# Designing a minibinder against a VapC family toxin

The target was a type II toxin-antitoxin system VapC family toxin from an Acidobacteriota bacterium: MRILLDTHVLIWYLEGNQGLSRTNRQKIVDPDNEIFFSLAGFWEIAIKAGTNKLKISRSLSEILQQLSAQSIQVLNIQPGHILQLATLPFHHRDPFDRMMIAQAQVEFLPVLTHDSAFADYGIKLI

The starting design was a 64-residue helical minibinder: DKALKKALDAMKEYGFSEERRKEIEEYVRSHPELLAELKKAEEAGDDVAFQKAFRKAFREMLLQ

The site on the target included a helical stretch from Pro79 to Thr87, an exposed run from Gln105 to Pro110, a segment around Gly122 and Lys124, and Arg2 on a strand. The binder met it with helix 1, the following loop, the start of helix 2, and helix 4. Every structure here, and every gain, loss or tie, was estimated by computation rather than measured.

## The first loop and helix 4

Trial 1 made Glu13Val, Gly15Thr and Arg20Glu in the binder. Glu13 had formed a salt bridge and a backbone hydrogen bond with target Lys124, while Gly15 had bonded backbone to backbone with target Gly122, and Arg20 had hydrogen-bonded to target Gln84. The variant came out far behind in the prediction, with no reliable pose. Lost polar contacts or a less flexible loop could each have been responsible.

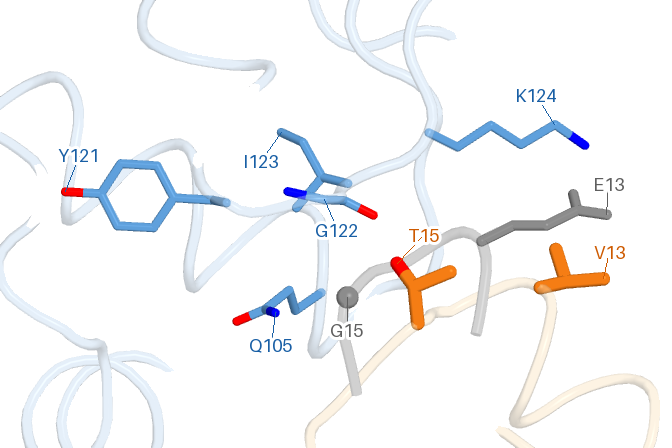
Gly15Thr and Glu13Val, overlaid on the earlier pose near target Gln105, Gly122 and Lys124, with old side chains gray, new ones orange and target residues blue. Only one of the repeated predictions is pictured each time, with dashes for its possible hydrogen bonds; some don't hold up in repeat predictions, and the text doesn't count them.

Trial 2 tried Arg55Ile and Leu63Phe. Arg55 had lain against target Glu107 and Phe108, close to the like-charged Arg2, and Leu63 had touched target Pro79. The modelled interaction got weaker, and the binder's placement became uncertain. Any relief of charge repulsion apparently failed to offset the altered packing.

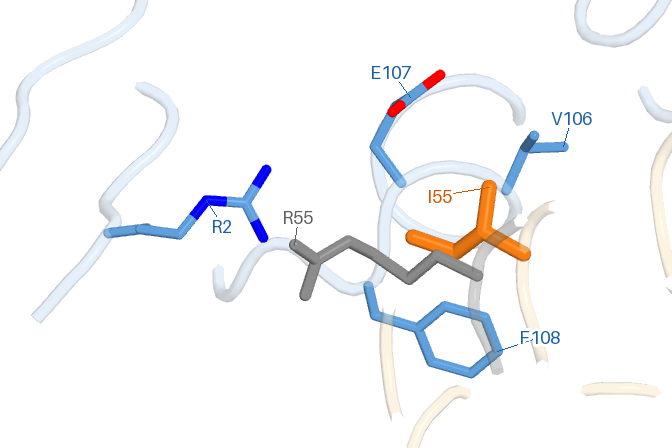
Arg55Ile beside target Arg2, Glu107 and Phe108.

Trial 3 combined Gln51Glu, at a position without a stable target contact, with Phe54Leu, where the ring had rested on target Phe108. This variant was predicted to bind better and became the best design so far. Glu51 formed a salt bridge with target Arg2, both new residues packed against Phe108, and the backbone of binder Gly15 gained a hydrogen bond to target Gln105. The new charge pair was a plausible cause, though it was not tested alone.

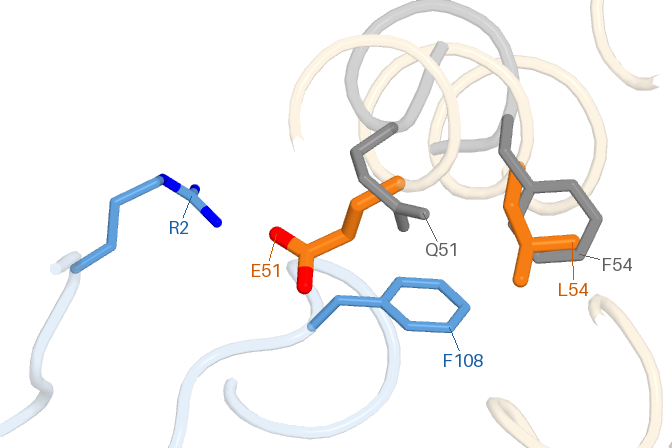
Gln51Glu and Phe54Leu with target Arg2 and Phe108.

Trial 4 introduced Tyr14Asp, Gly15Leu and Phe16His. Tyr14 had covered target Phe108, Leu109, Pro110 and Lys124, with hydrogen bonds to Gln105 and the Phe108 backbone. Gly15 had bonded to target Gln105 and Gly122, and Phe16 had touched target Gln84, Gln105 and Phe108. The result was a far poorer predicted binder with no dependable pose. Aspartate probably suited the largely nonpolar patch badly, and leucine may have strained the loop.

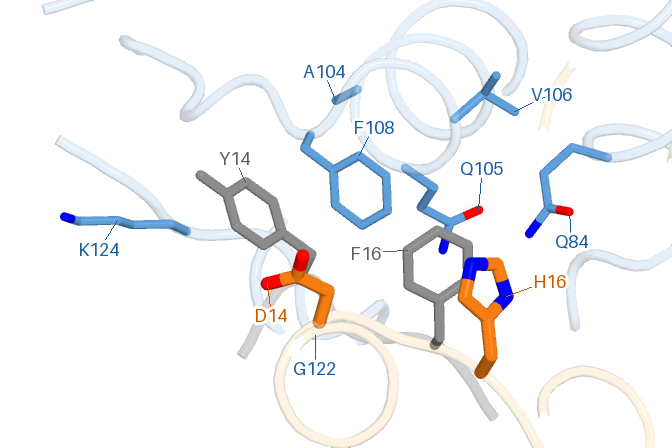
Tyr14Asp and Phe16His near target Gln84, Gln105, Phe108 and Lys124.

Trial 5 made Glu13Asp and Arg59Asp, whose original residues had formed salt bridges with target Lys124 and Glu107, respectively. The modelled interaction got much weaker. Asp13 only grazed target Gly122, Ile123 and Lys124, and Asp59 held no lasting contact. The shorter acid at 13 probably could not reach its partner, while an acid at 59 would be expected to repel Glu107.

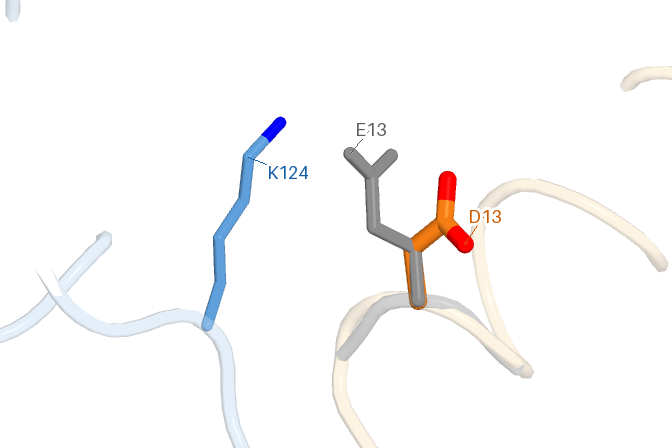
Glu13Asp next to target Lys124.

## Around target Phe108 and Gly80

Trial 6 brought Ala10Gln, Phe16Val and Glu42Arg. Of the original residues, only Phe16 had consistently touched the target, at Gln84, Gln105 and Phe108. The variant came out ahead in the prediction and was carried forward. Gln10 brushed target Phe108, Val16 brushed target Gln105, and Arg42 made no steady contact. Binder Arg20 gained a hydrogen bond to target Thr87 and Leu63 regained contact with target Pro79, while Tyr14 lost its hydrogen bonds. A smaller residue at 16 may have let the binder settle differently, but the contacts gave no clear explanation.

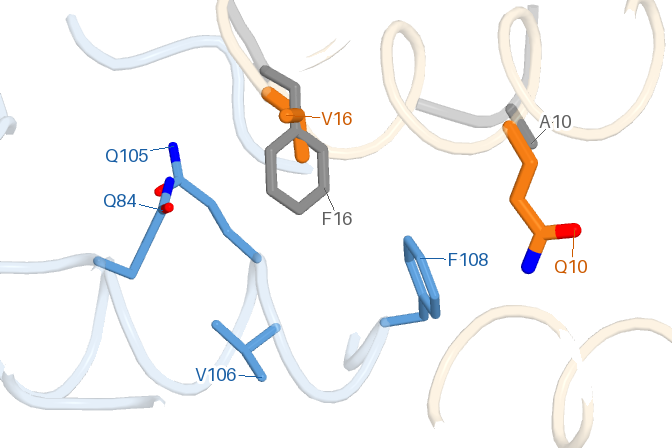
Phe16Val and Ala10Gln near target Gln105 and Phe108.

Trial 7 tested Met11Val, Glu51Lys and Leu63Tyr. Met11 and Glu51 had both touched target Phe108, Glu51 had paired with target Arg2, and Leu63 had met target Pro79. The design was predicted to bind far worse. Val11 still reached Phe108 and Tyr63 spread over target Pro79, Gly80 and Leu83, but Lys51 lost the salt bridge and hardly met Phe108. Placing a positive charge near Arg2 was a likely cost.

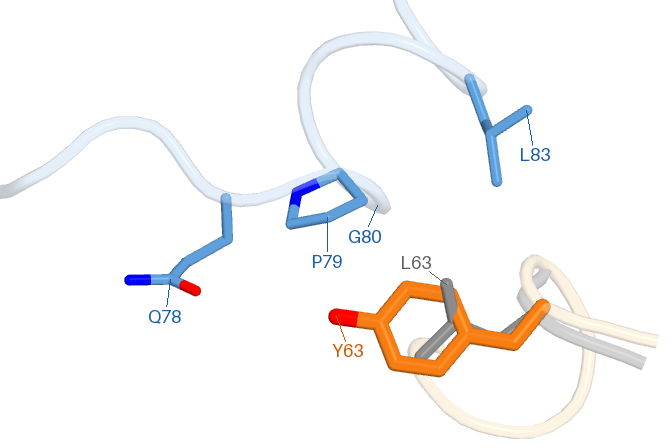
Leu63Tyr beside target Pro79, Gly80 and Leu83.

Trial 8 paired Glu51Leu with Leu62Gln. Glu51 had engaged target Arg2 and Phe108, and Leu62 had sat against target Gly80 and Val106. This pair fell far behind in the prediction. Leu51 kept the Phe108 contact without the salt bridge, while Gln62 hydrogen-bonded to the Gly80 backbone but left Val106. Binder Arg20 and Leu63 also lost their contacts with target Thr87 and Pro79. The new hydrogen bond seemed a poor trade for a charge pair and nonpolar packing.

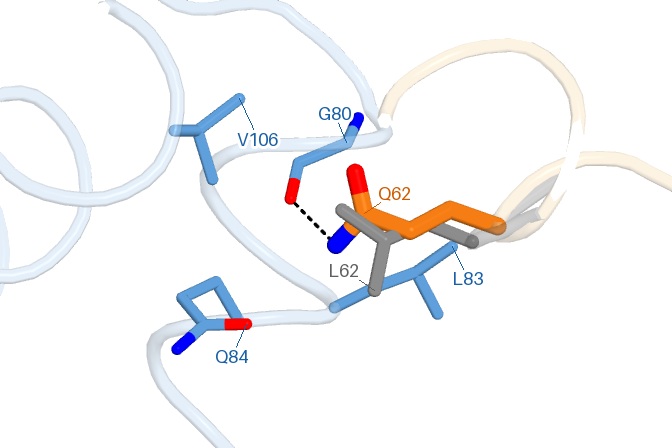
Leu62Gln among target Gly80, Leu83 and Val106.

Trial 9 returned to the partners of target Lys124 and Glu107 with Glu13Pro and Arg59Tyr. Predicted binding was much worse. Pro13 made a backbone hydrogen bond with Lys124 and Tyr59 lay on target Gly80 and Val106, but both salt bridges vanished, as did binder Tyr14's contact with target Pro110. The missing charge pairs probably mattered, and proline may also have distorted helix 1.

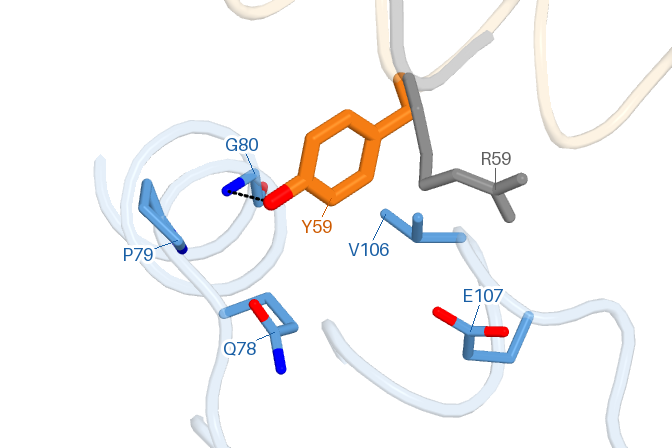
Arg59Tyr near target Gly80, Val106 and Glu107.

Trial 10 made Tyr14Phe, Lys39Arg and Leu54Asn. Tyr14 had packed against target Phe108, Leu109, Pro110 and Lys124, Leu54 had touched Phe108, and Lys39 had no regular partner. The prediction was about level, so the best design so far stayed. Phe14 and Asn54 kept the same neighbors, and Arg39 remained off the interface. This suggested that position 14 could spare its hydroxyl and that position 54 tolerated a polar residue.

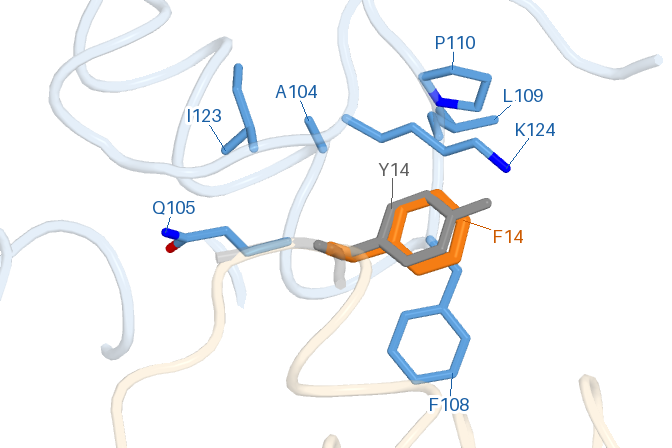
Tyr14Phe against target Phe108, Leu109, Pro110 and Lys124.

## The face of helix 4 over target Val106 and Glu107

Trial 11 combined Met11Ser, Phe58Pro and Leu62Val. Met11 had touched target Phe108, Phe58 had rested on target Val106, and Leu62 had reached target Gly80 and Val106. The modelled interaction weakened greatly, and no trustworthy pose emerged. All three mutations shrank nonpolar side chains, and a proline inside helix 4 probably disrupted its backbone hydrogen bonding.

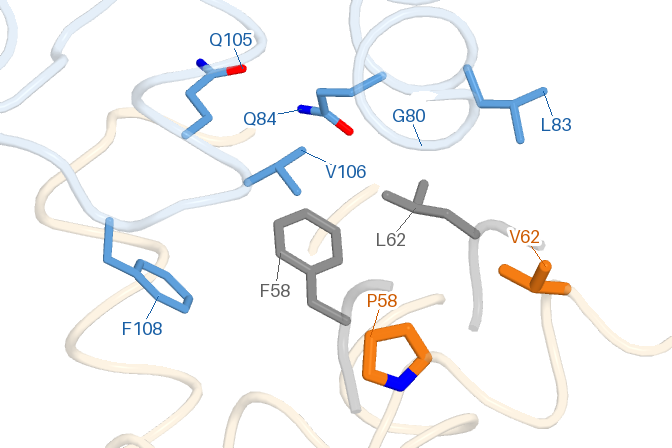
Leu62Val and Phe58Pro, overlaid on the earlier pose near target Gly80, Val106 and Phe108.

Trial 12 tried Arg55His, Phe58Tyr and Leu63Tyr, at positions that had touched target Glu107 and Phe108, Val106, and Pro79, respectively. It gave a much poorer predicted binder. Yet His55 hydrogen-bonded to target Glu107, Tyr58 to target Gln84, and Tyr63 to the backbone of target Gly80. These contacts did not explain the loss, although His55 no longer touched Phe108, and burying polar groups can cost more than their hydrogen bonds repay.

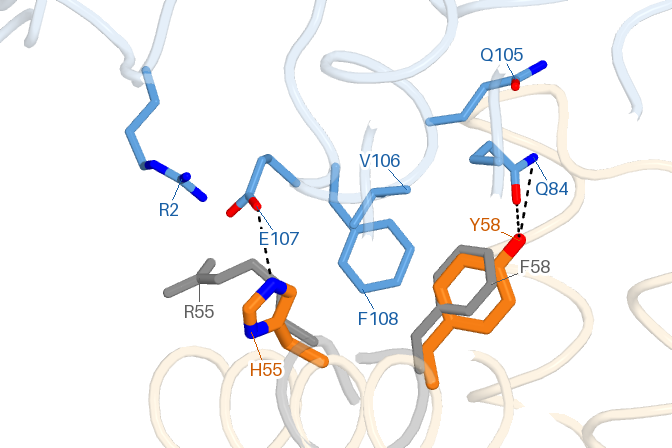
Arg55His and Phe58Tyr near target Gln84, Val106, Glu107 and Phe108.

Trial 13 introduced Tyr14Phe, Leu35Arg and Arg59His. Tyr14 had covered target Phe108 through Pro110 and Lys124, Leu35 had no steady contact, and Arg59 had paired with target Glu107. The modelled interaction got stronger, making this the best design so far. Phe14 kept the same contacts and Arg35 stayed off the interface. His59 hydrogen-bonded to target Gln78 and Glu107 and packed against Gln78 and Val106. Binder Leu62 added target Leu83, while Leu63 left target Pro79. Histidine's mix of packing and hydrogen bonding was the likeliest explanation, though it was not isolated.

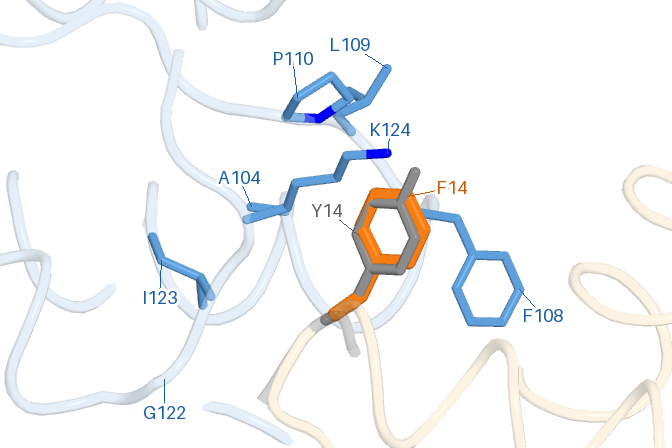
Tyr14Phe with target Phe108, Leu109, Pro110 and Lys124.

## Position 14 and the binder's other surfaces

Trial 14 made Phe14Tyr, Tyr27Phe and Lys39Arg. Only Phe14 had held steady target contacts, with Phe108, Leu109, Pro110 and Lys124. Predicted binding was essentially unchanged, and the mutations were not kept. Tyr14 occupied the same patch while Phe27 and Arg39 made no lasting contact, which probably accounted for the tie.

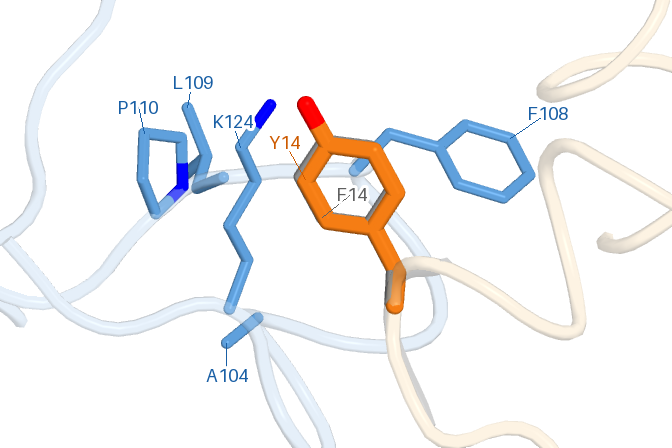
Phe14Tyr beside target Phe108, Leu109, Pro110 and Lys124.

Trial 15 applied just Phe14Tyr and Lys39Arg, again changing the ring on that patch and a residue off the interface. It came out even in the prediction and was set aside. The contacts were preserved, suggesting that Tyr27Phe had not been masking an effect.

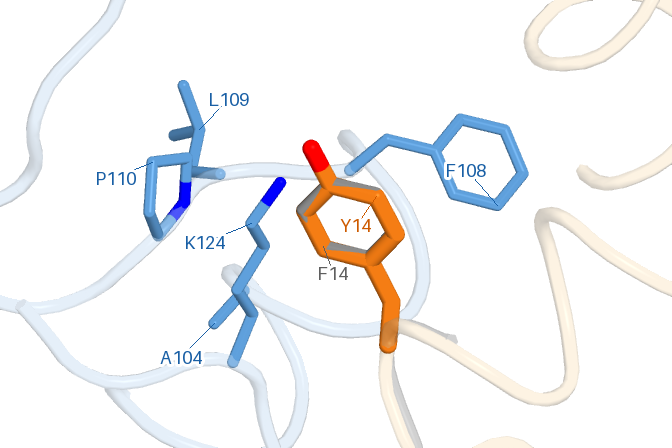
Phe14Tyr near target Phe108 and Pro110.

Trial 16 joined Phe14Tyr, on the same patch, to Lys22Arg, a helix 2 position without a regular target partner. The modelled interaction held steady, and the best design so far stood. Tyr14 packed as phenylalanine had, and Arg22 kept its charge without engaging the target, so little change was to be expected.

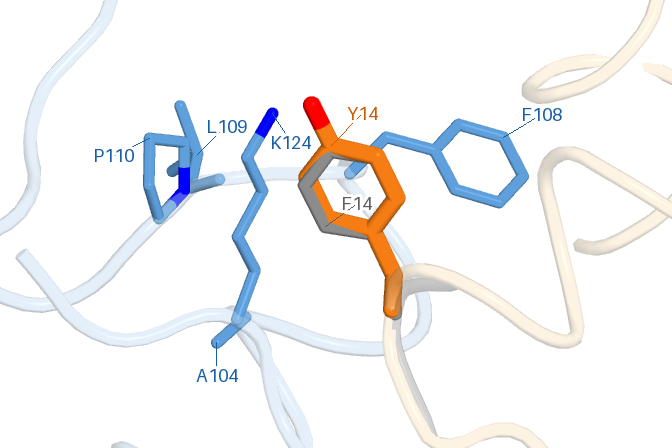
Phe14Tyr next to target Leu109 and Lys124.

Trial 17 combined Phe14Tyr with Tyr27Phe and Ser30Ala, two helix 2 positions that had not steadily touched the target. The variant was a comparable predicted binder and was not adopted. Neither helix 2 residue gained a contact, and the ring at 14 kept its neighbors, again implying that the hydroxyl mattered little.

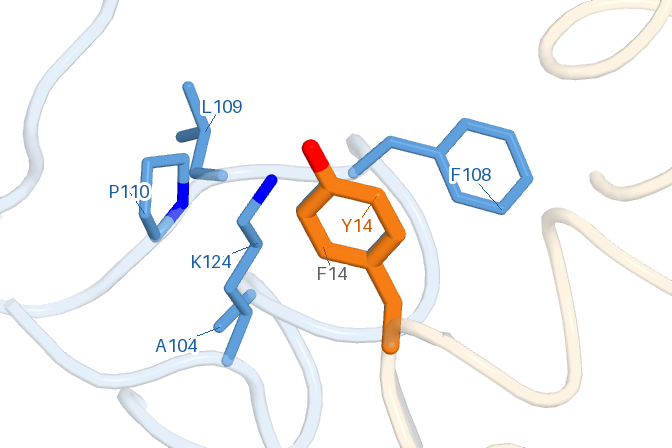
Phe14Tyr against target Phe108, Leu109 and Pro110.

## The whole interface

The best design overall came from trial 13: DKALKKALDQMKEFGVSEERRKEIEEYVRSHPELRAELKKAREAGDDVAFEKALRKAFHEMLLQ

It carried Ala10Gln, Tyr14Phe, Phe16Val, Leu35Arg, Glu42Arg, Gln51Glu, Phe54Leu and Arg59His. It was predicted to bind far better than the starting design, and its interface was modelled with confidence.

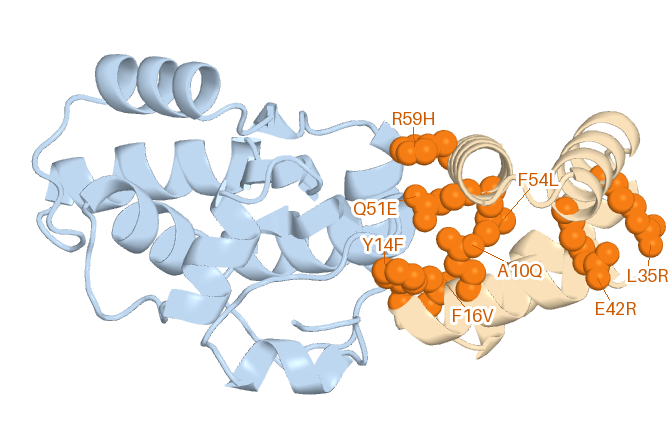
The final complex, with the target pale blue, the binder pale orange and side chains that differ from the start as orange spheres.

Because mutations came in groups, most individual preferences remained inferences. The predictions favored a nonpolar center: binder Met11, Leu54 and an aromatic ring at 14 around target Phe108, with Phe58 and Leu62 over target Val106. Phenylalanine and tyrosine served equally at 14, position 54 appeared tolerant, and a small valine was enough at 16.

Around that center, the predictions favored polar residues matched to the target in charge and reach. Binder Glu13 paired with target Lys124, Glu51 with Arg2, Arg55 with Glu107, His59 with Gln78 and Glu107, and Arg20 with Gln84 and Thr87. Binder Gly15 let the loop backbone bond to target Gln105 and Gly122.

The predictions disfavored variants that gave up the glutamates at 13 or 51, replaced Gly15 or Arg55, put an acid at 14, 20 or 59, shrank Met11, altered Phe58 or Leu62, introduced helical prolines, or placed an aromatic ring at 63. Extra hydrogen bonds alone did not ensure stronger predicted binding.